Reading a Nanobody Interface on a Head Decoration Protein

The target is a head decoration protein from Actinomycetes, or possibly one domain of it. Its binding site is a patch of loops that mixes hydrophobic, polar and charged side chains.

Target sequence: MTDISVVTTTSQVENRSWLLSPHGTEPGTTPSITVDVSTFTAGTHYPNGYIPSGIVLAKITASGLYGPYDSTALDGRQITTDGRIGLLYGSLSVKTGSTKVGGALVVHGFVNAVRLPFQAGSGGITAAAKTALSLIHFSA

Starting nanobody: EVQLVESGGGLVQPGRSLTLSCAASGFTFRTNSSGWYRQAPGKQRELVAAIVLDEISYADSVKGRFTISRDNAKNSIYLQMNSLRPEDTALYYCAHRDLKTKESYWGQGTQVTVSS

In silico complex, binder last:
């Protein structure tokens, strides 16, 4: 994150403590995806201007873009059984007016589930999401 | 006006079958997204089966027992439920999502009760 605006320095907006090893993040193992910003809720998913790593993303069937996993969406994001789900690897800055943002998924690896940014609701690591992420070993 | 009307629910014994139907007016299932959800007392609504454009999906708990289908001539979708178990007892809802407007529509639900 390099935004001049401002900030802060926040020196680090990236918090990837949920990812317990680099396994599953080597080149060629994290599929590139594009996120549809309109499927996210600003006050919930990016109140500080970025979508945090570790949010659960799922594929929207008609566009091929990704949004937060949501069992009530009925646009493909409710489908967890055909390999269309993953965890966002790096946080994504959402600038005013952005409609699509590029990112990468973690689909294989070792994860501490309680450290993920959302535990329920849209984008949350629910029991169904854990089952669908069958190549990820959850330690907690 | 978009309307979804479910039918086919009832009381059945474990191991038996039921077919649920959902007829639509005001839109066509063929070019949209639709499916079946269920809600048991005291639990959250859960996905059972969906057709999103031409892609069919099922919840793990019903795979191999339930089949969703679409009849374009009758503008209807169906849920064939075989080998019913007591844990399938729930209010079953037909749902539709307009992929352009992103609005979701739900029927009133049809009750399925599986008990001896």
């Amino acid at each position: 994150m390099t935004d001049i605006s401002v900030v802060t320095t926040t020196s680090q907006v990236e918090n990837r403590s949920w990812l317990l090893s680099p396994h599953g993040t080597e080149p060629g193992t994290t599929p590139s995806i594009t996120v549809d910003v309109s499927t996210f809720t600003a006050g919930t998913h990016y109140p500080n201007g970025y979508i945090p790593s570790g949010i659960v993303l799922a594929k929207i069937t008609a566009s091929g873009l990704y949004g937060p996993y949501d069992s009530t969406a009925l646009d493909g994001r409710q489908i967890t059984t055909d390999g269309r789900i993953g965890l966002l690897y790096g946080s994504l800055s959402v600038k005013t007016g952005s409609t699509k943002v590029g990112g990468a998924l973690v689909v294989h690896g070792f994860v501490n589930a309680v450290r993920l940014p959302f535990q329920a609701g849209s984008g949350g690591i629910t029991a169904a999401a854990k089952t669908a992420l069958s190549l990820i070993h959850f330690s907690a | 006006e978009v309307q979804l009307v479910e039918s086919g629910g009832g009381l059945v014994q474990p191991g038996r079958s039921l077919t649920l139907s959902c007829a639509a007016s005001g839109f066509t299932f063929r070019t949209n997204s639709s499916g079946w959800y269920r809600q048991a007392p005291g639990k959250q609504r859960e996905l059972v089966a969906a057709i999103v454009l031409d892609e069919i999906s099922y919840a793990d708990s019903v795979k191999g027992r339930f089949t969703i289908s679409r009849d374009n001539a009758k503008n209807s979708i169906y849920l064939q439920m075989n080998s019913l178990r007591p844990e399938d007892t729930a209010l079953y809802y037909c749902a539709h999502r307009d992929l352009k407007t992103k609005e979701s529509y739900w029927g009133q639900g049809t009750q399925v009760t599986v008990s001896s």

All structures and changes in binding described here come from computation, and none is measured in the lab. Numbering runs sequentially along each chain, not by an antibody scheme. Each step makes one or two swaps in the template, meaning the best design so far, and is compared with it.

What happens when the binder swaps S to R at position 34 in CDR1 and L to Y at position 99 in CDR3? S34 grazes target L74, and L99 rests against target D75. The result is a large predicted loss, with no reliable bound arrangement. Either larger side chain might crowd the interface, but their effects cannot be separated.

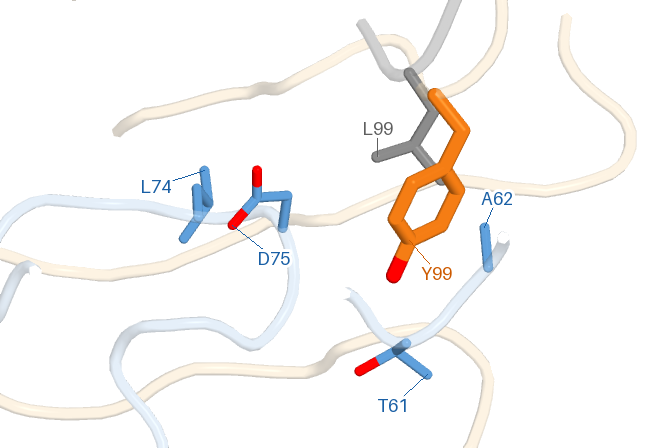
L to Y at position 99, with the old side chain gray, the new one orange, and target T61, A62, L74 and D75 blue. These views use one predicted model apiece and draw its polar contacts as dashes; some don't hold up in repeat predictions, and the text doesn't count them.

How does S to L at position 33 in CDR1 fare alongside Y to N at position 58 in CDR2? S33 nestles against target L74 and hydrogen-bonds to its backbone, while Y58 only brushes target T81. The pair greatly underperforms in silico, and its placement is uncertain. Leucine lacks serine's bonding hydroxyl, though either swap could be responsible.

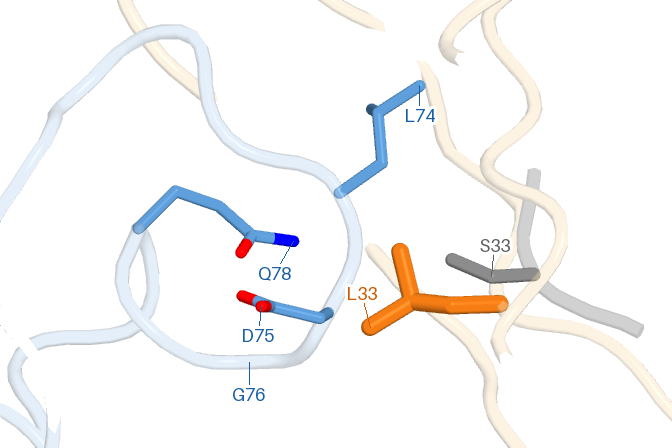
S to L at position 33, near target L74, D75, G76 and Q78.

What about A to I at position 95, where the CDR3 alanine lies just within reach of target L74? This swap is expected to hurt. Its new contacts cannot be read with confidence, but a branched side chain may fit poorly here.

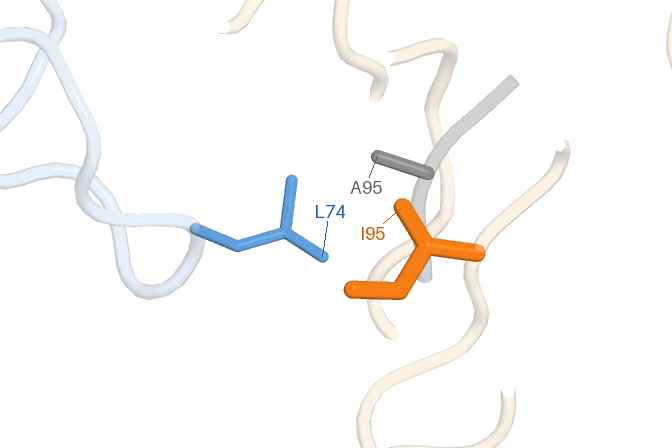
A to I at position 95, beside target L74.

What follows from S to F at position 33 with L to V at position 53 in CDR2? The serine bonds to target L74's backbone, and the leucine leans on target A62. A large predicted loss follows, without a dependable complex. The ring may crowd the loop, or valine may fall short of A62.

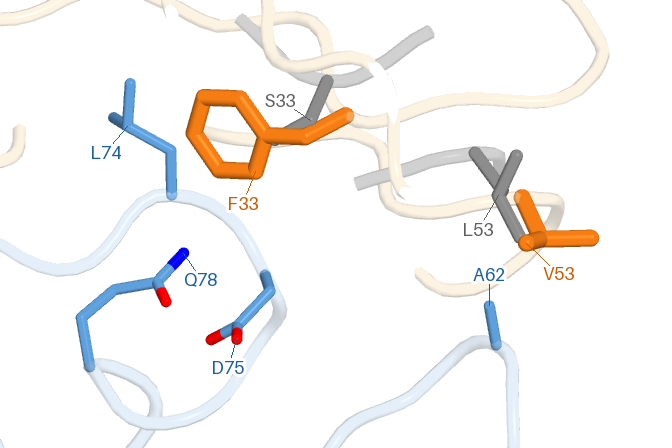
S to F at position 33 and L to V at position 53, with target A62, L74, D75 and Q78.

How does S to L at position 57 affect CDR2, where the serine sits against target I79? The variant underperforms by a wide margin in silico and cannot be placed reliably. Although leucine suits a hydrophobic neighbor in principle, this spot may need something small or polar.

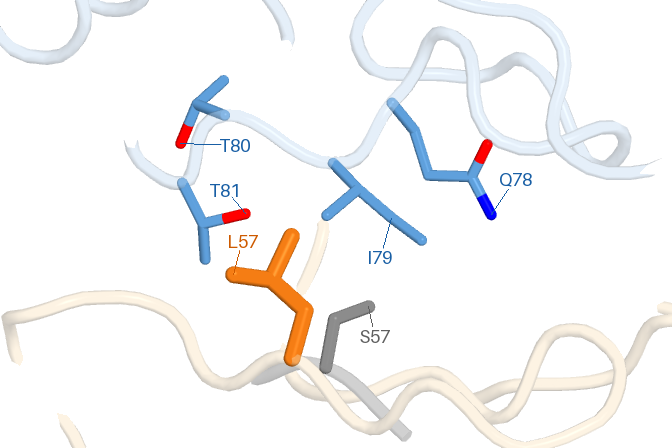
S to L at position 57, with target Q78, I79, T80 and T81.

What does R to Y at position 97 do in CDR3? The arginine contacts target A73 and L74 and hydrogen-bonds to A73's backbone, but lies near the like charge of target R77. The swap brings a predicted loss and an uncertain pose. Any relief from repulsion seems outweighed by giving up arginine's contacts.

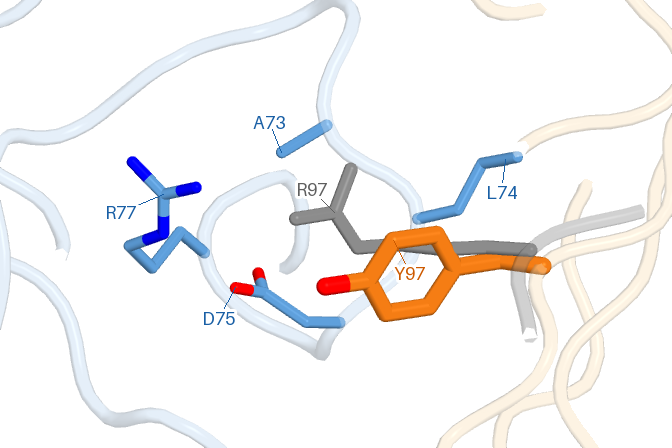
R to Y at position 97, with target A73, L74, D75 and R77.

How does CDR2 respond to V to Y at position 52, where valine meets target T61 and D75? This is expected to hurt badly. No trustworthy arrangement emerges, perhaps because the ring needs more room than the loops allow.

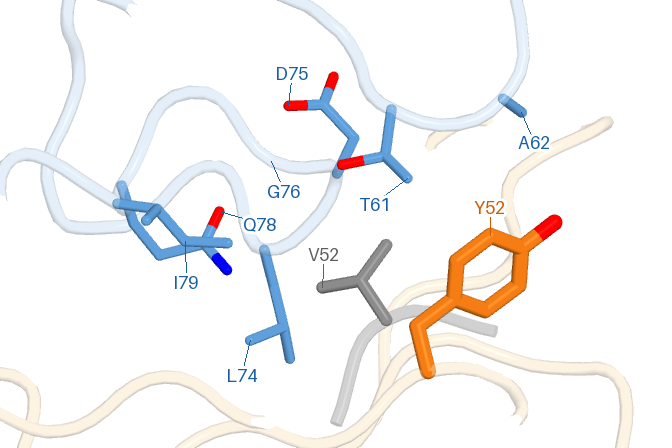
V to Y at position 52, overlaid on the template's pose near target T61, L74, D75 and I79.

What if S to I at position 33 is made alone, replacing the serine that bonds to target L74's backbone? The predicted loss is large, and the binding geometry is unresolved. Together with the leucine and phenylalanine variants, this suggests a need for serine's small size, its hydroxyl, or both.

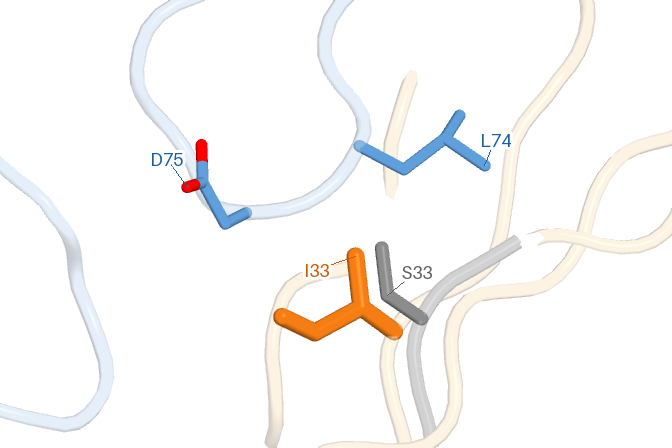
S to I at position 33, beside target L74 and D75.

Would V to H at position 52 change matters where valine touches target T61 and D75? It heavily underperforms the template in silico, with no settled placement. Like tyrosine, histidine brings a ring and polar atoms to a spot that apparently prefers a compact hydrocarbon.

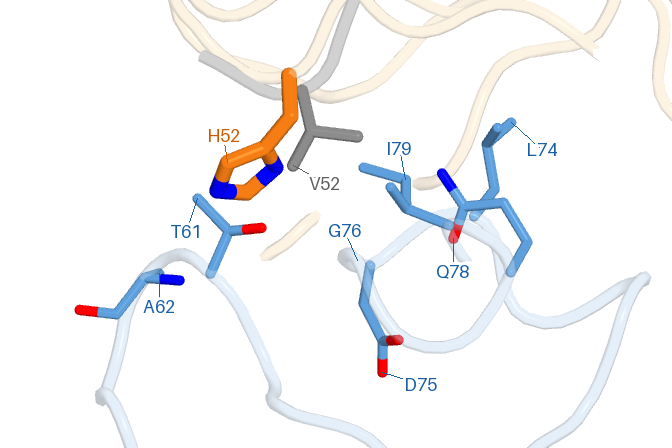
V to H at position 52, overlaid on the template's pose near target T61, L74, D75 and I79.

What comes of S to I at position 104, a CDR3 serine with no lasting target contact? The variant outperforms the starting design in silico and becomes the template. I104 makes no lasting contact either, but the interface shifts. Binder Y37 leaves target S71 and moves its hydrogen bond to the backbone of T72. Binder L47 picks up target T72, binder E55 reaches target I79, and binder R97 loses its bond to target A73. The benefit is presumably indirect, since no direct contact explains it.

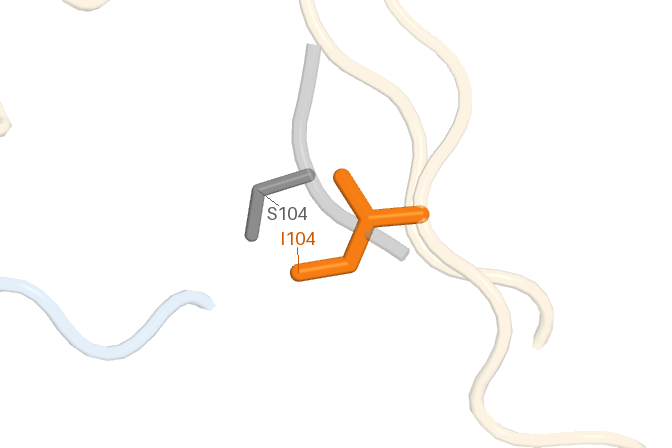
S to I at position 104, with no target residue close enough to draw.

How does this template take R to W at position 97, where arginine now lies against target L74 and D75? It suffers a large predicted loss, and the complex becomes uncertain. A rigid indole probably cannot follow the loop as flexible arginine does.

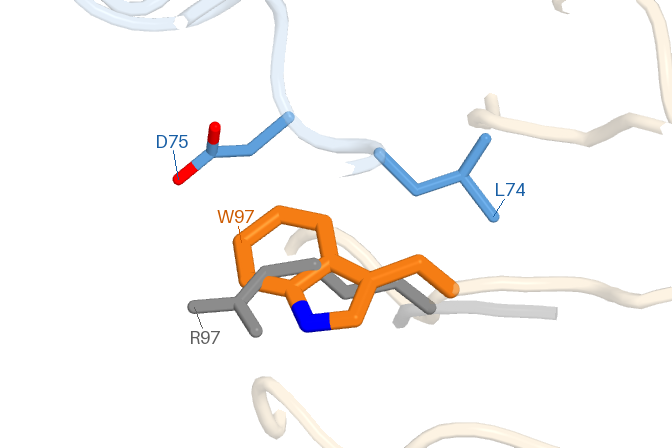
R to W at position 97, beside target L74 and D75.

What is the effect of S to G at position 34 together with K to G at position 102 in CDR3? S34 skims target L74, while K102 forms a salt bridge with target D36 and a hydrogen bond with target S38. The pair gives a large predicted gain, and both swaps join I104 in the template. G34 still only skims L74, and G102 gives up lysine's contacts. Elsewhere, binder L47 and V52 close onto target L74, and binder R97 regains its bond to target A73's backbone. Glycine's small size and backbone freedom may let the binder settle around L74, but neither swap can be credited alone.

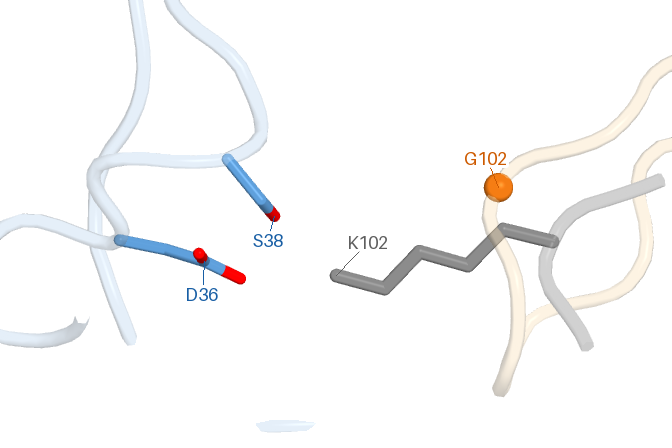
K to G at position 102, with target D36 and S38.

And R to G at position 97, where arginine bonds to target A73's backbone and lies along L74 and D75? This swap is expected to hurt greatly. Glycine hardly reaches L74, binder L47 and V52 also let go of it, and binder L53 leaves target A62. Arginine therefore appears to support contacts beyond its own.

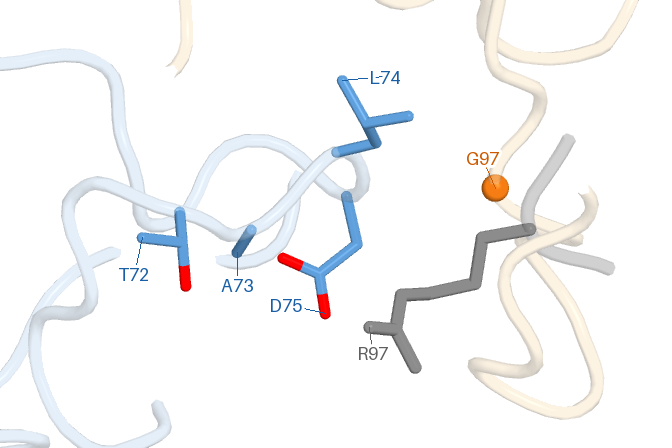
R to G at position 97, with target T72, A73, L74 and D75.

Where does V to K at position 52 lead, now that valine touches target T61, L74 and D75? It leads to a large predicted loss, with no convincing docking. Lysine could in principle pair with D75, but its length and the cost of burying a charge probably count against it.

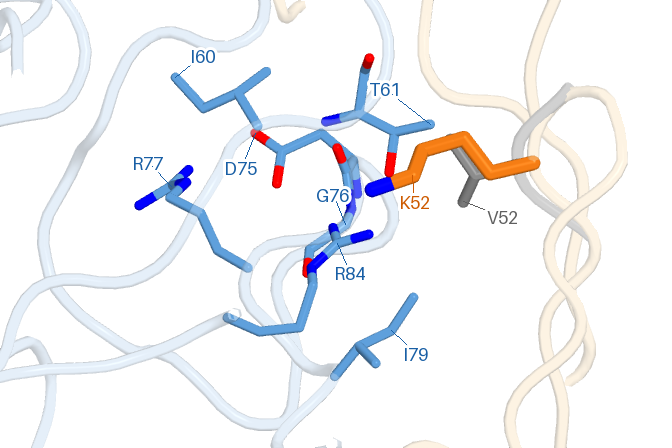
V to K at position 52, overlaid on the template's pose near target T61, D75, I79 and R84.

What does a charge reversal in CDR2, E to R at position 55, bring? The glutamate contacts target T61 and I79, hydrogen-bonds to T61 and forms a salt bridge with target R84. In silico, the variant underperforms severely. Arginine keeps the I79 contact and finds a salt bridge with target D82, but it loses T61 and presses against positively charged R84. Binder V52 also slips off target L74. The new ion pair apparently cannot repay those costs.

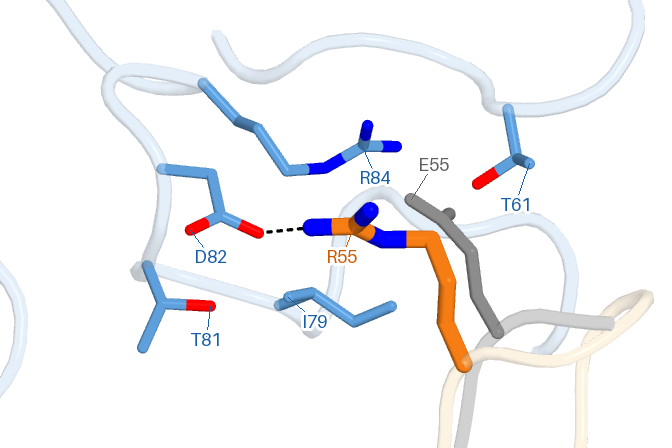
E to R at position 55, with target T61, I79, D82 and R84.

How does R to N at position 97 compare, given arginine's contacts with target A73, L74 and D75? The predicted loss is large, and no firm pose results. Asparagine can donate hydrogen bonds but likely lacks the reach.

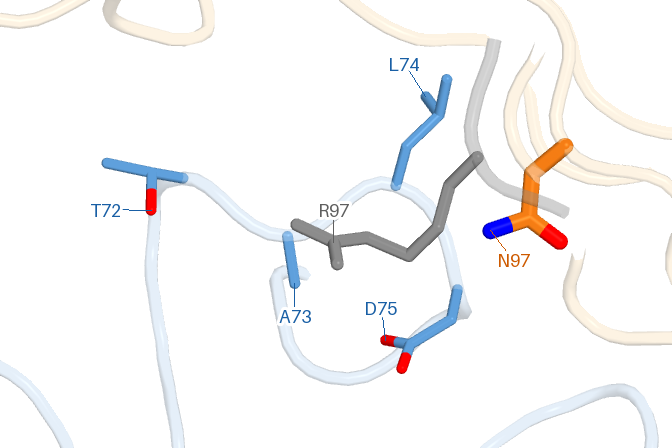
R to N at position 97, with target T72, A73, L74 and D75.

The best design carries S to G at position 34, K to G at position 102 and S to I at position 104. It far outperforms the starting nanobody in silico, with moderate confidence in its modelled interface.

Final nanobody: EVQLVESGGGLVQPGRSLTLSCAASGFTFRTNSGGWYRQAPGKQRELVAAIVLDEISYADSVKGRFTISRDNAKNSIYLQMNSLRPEDTALYYCAHRDLKTGEIYWGQGTQVTVSS

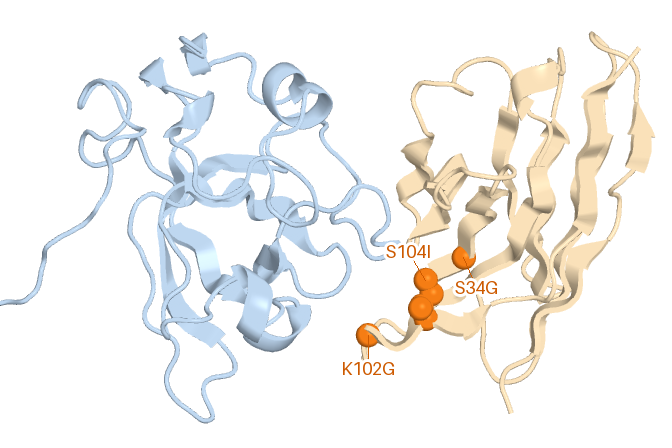
The whole final complex, with the target pale blue, the binder pale orange and the side chains that differ from the start as orange spheres.

The predictions favor a binder that surrounds target L74 and bonds to its loop's backbone. Binder Y37 and L47 from the framework join V52 and R97 against that leucine, while binder S33, Y37 and R97 hydrogen-bond to the backbones of target L74, T72 and A73, respectively. Alongside, an acidic residue at binder position 55 engages target T61 and R84, and small, polar binder S57 bonds to target Q78 and touches I79. Binder L53 and L99 cover target A62, though neither is tested alone, and the framework contacts are never varied.

The favored side chains are serine at 33 and 57, compact valine at 52, glutamate at 55 and long, flexible arginine at 97, supported by isoleucine at 104 and the glycine pair at 34 and 102. The predictions argue against added bulk at 33, 52, 57 and 95, charge reversal at 55, and aromatic or short replacements at 97.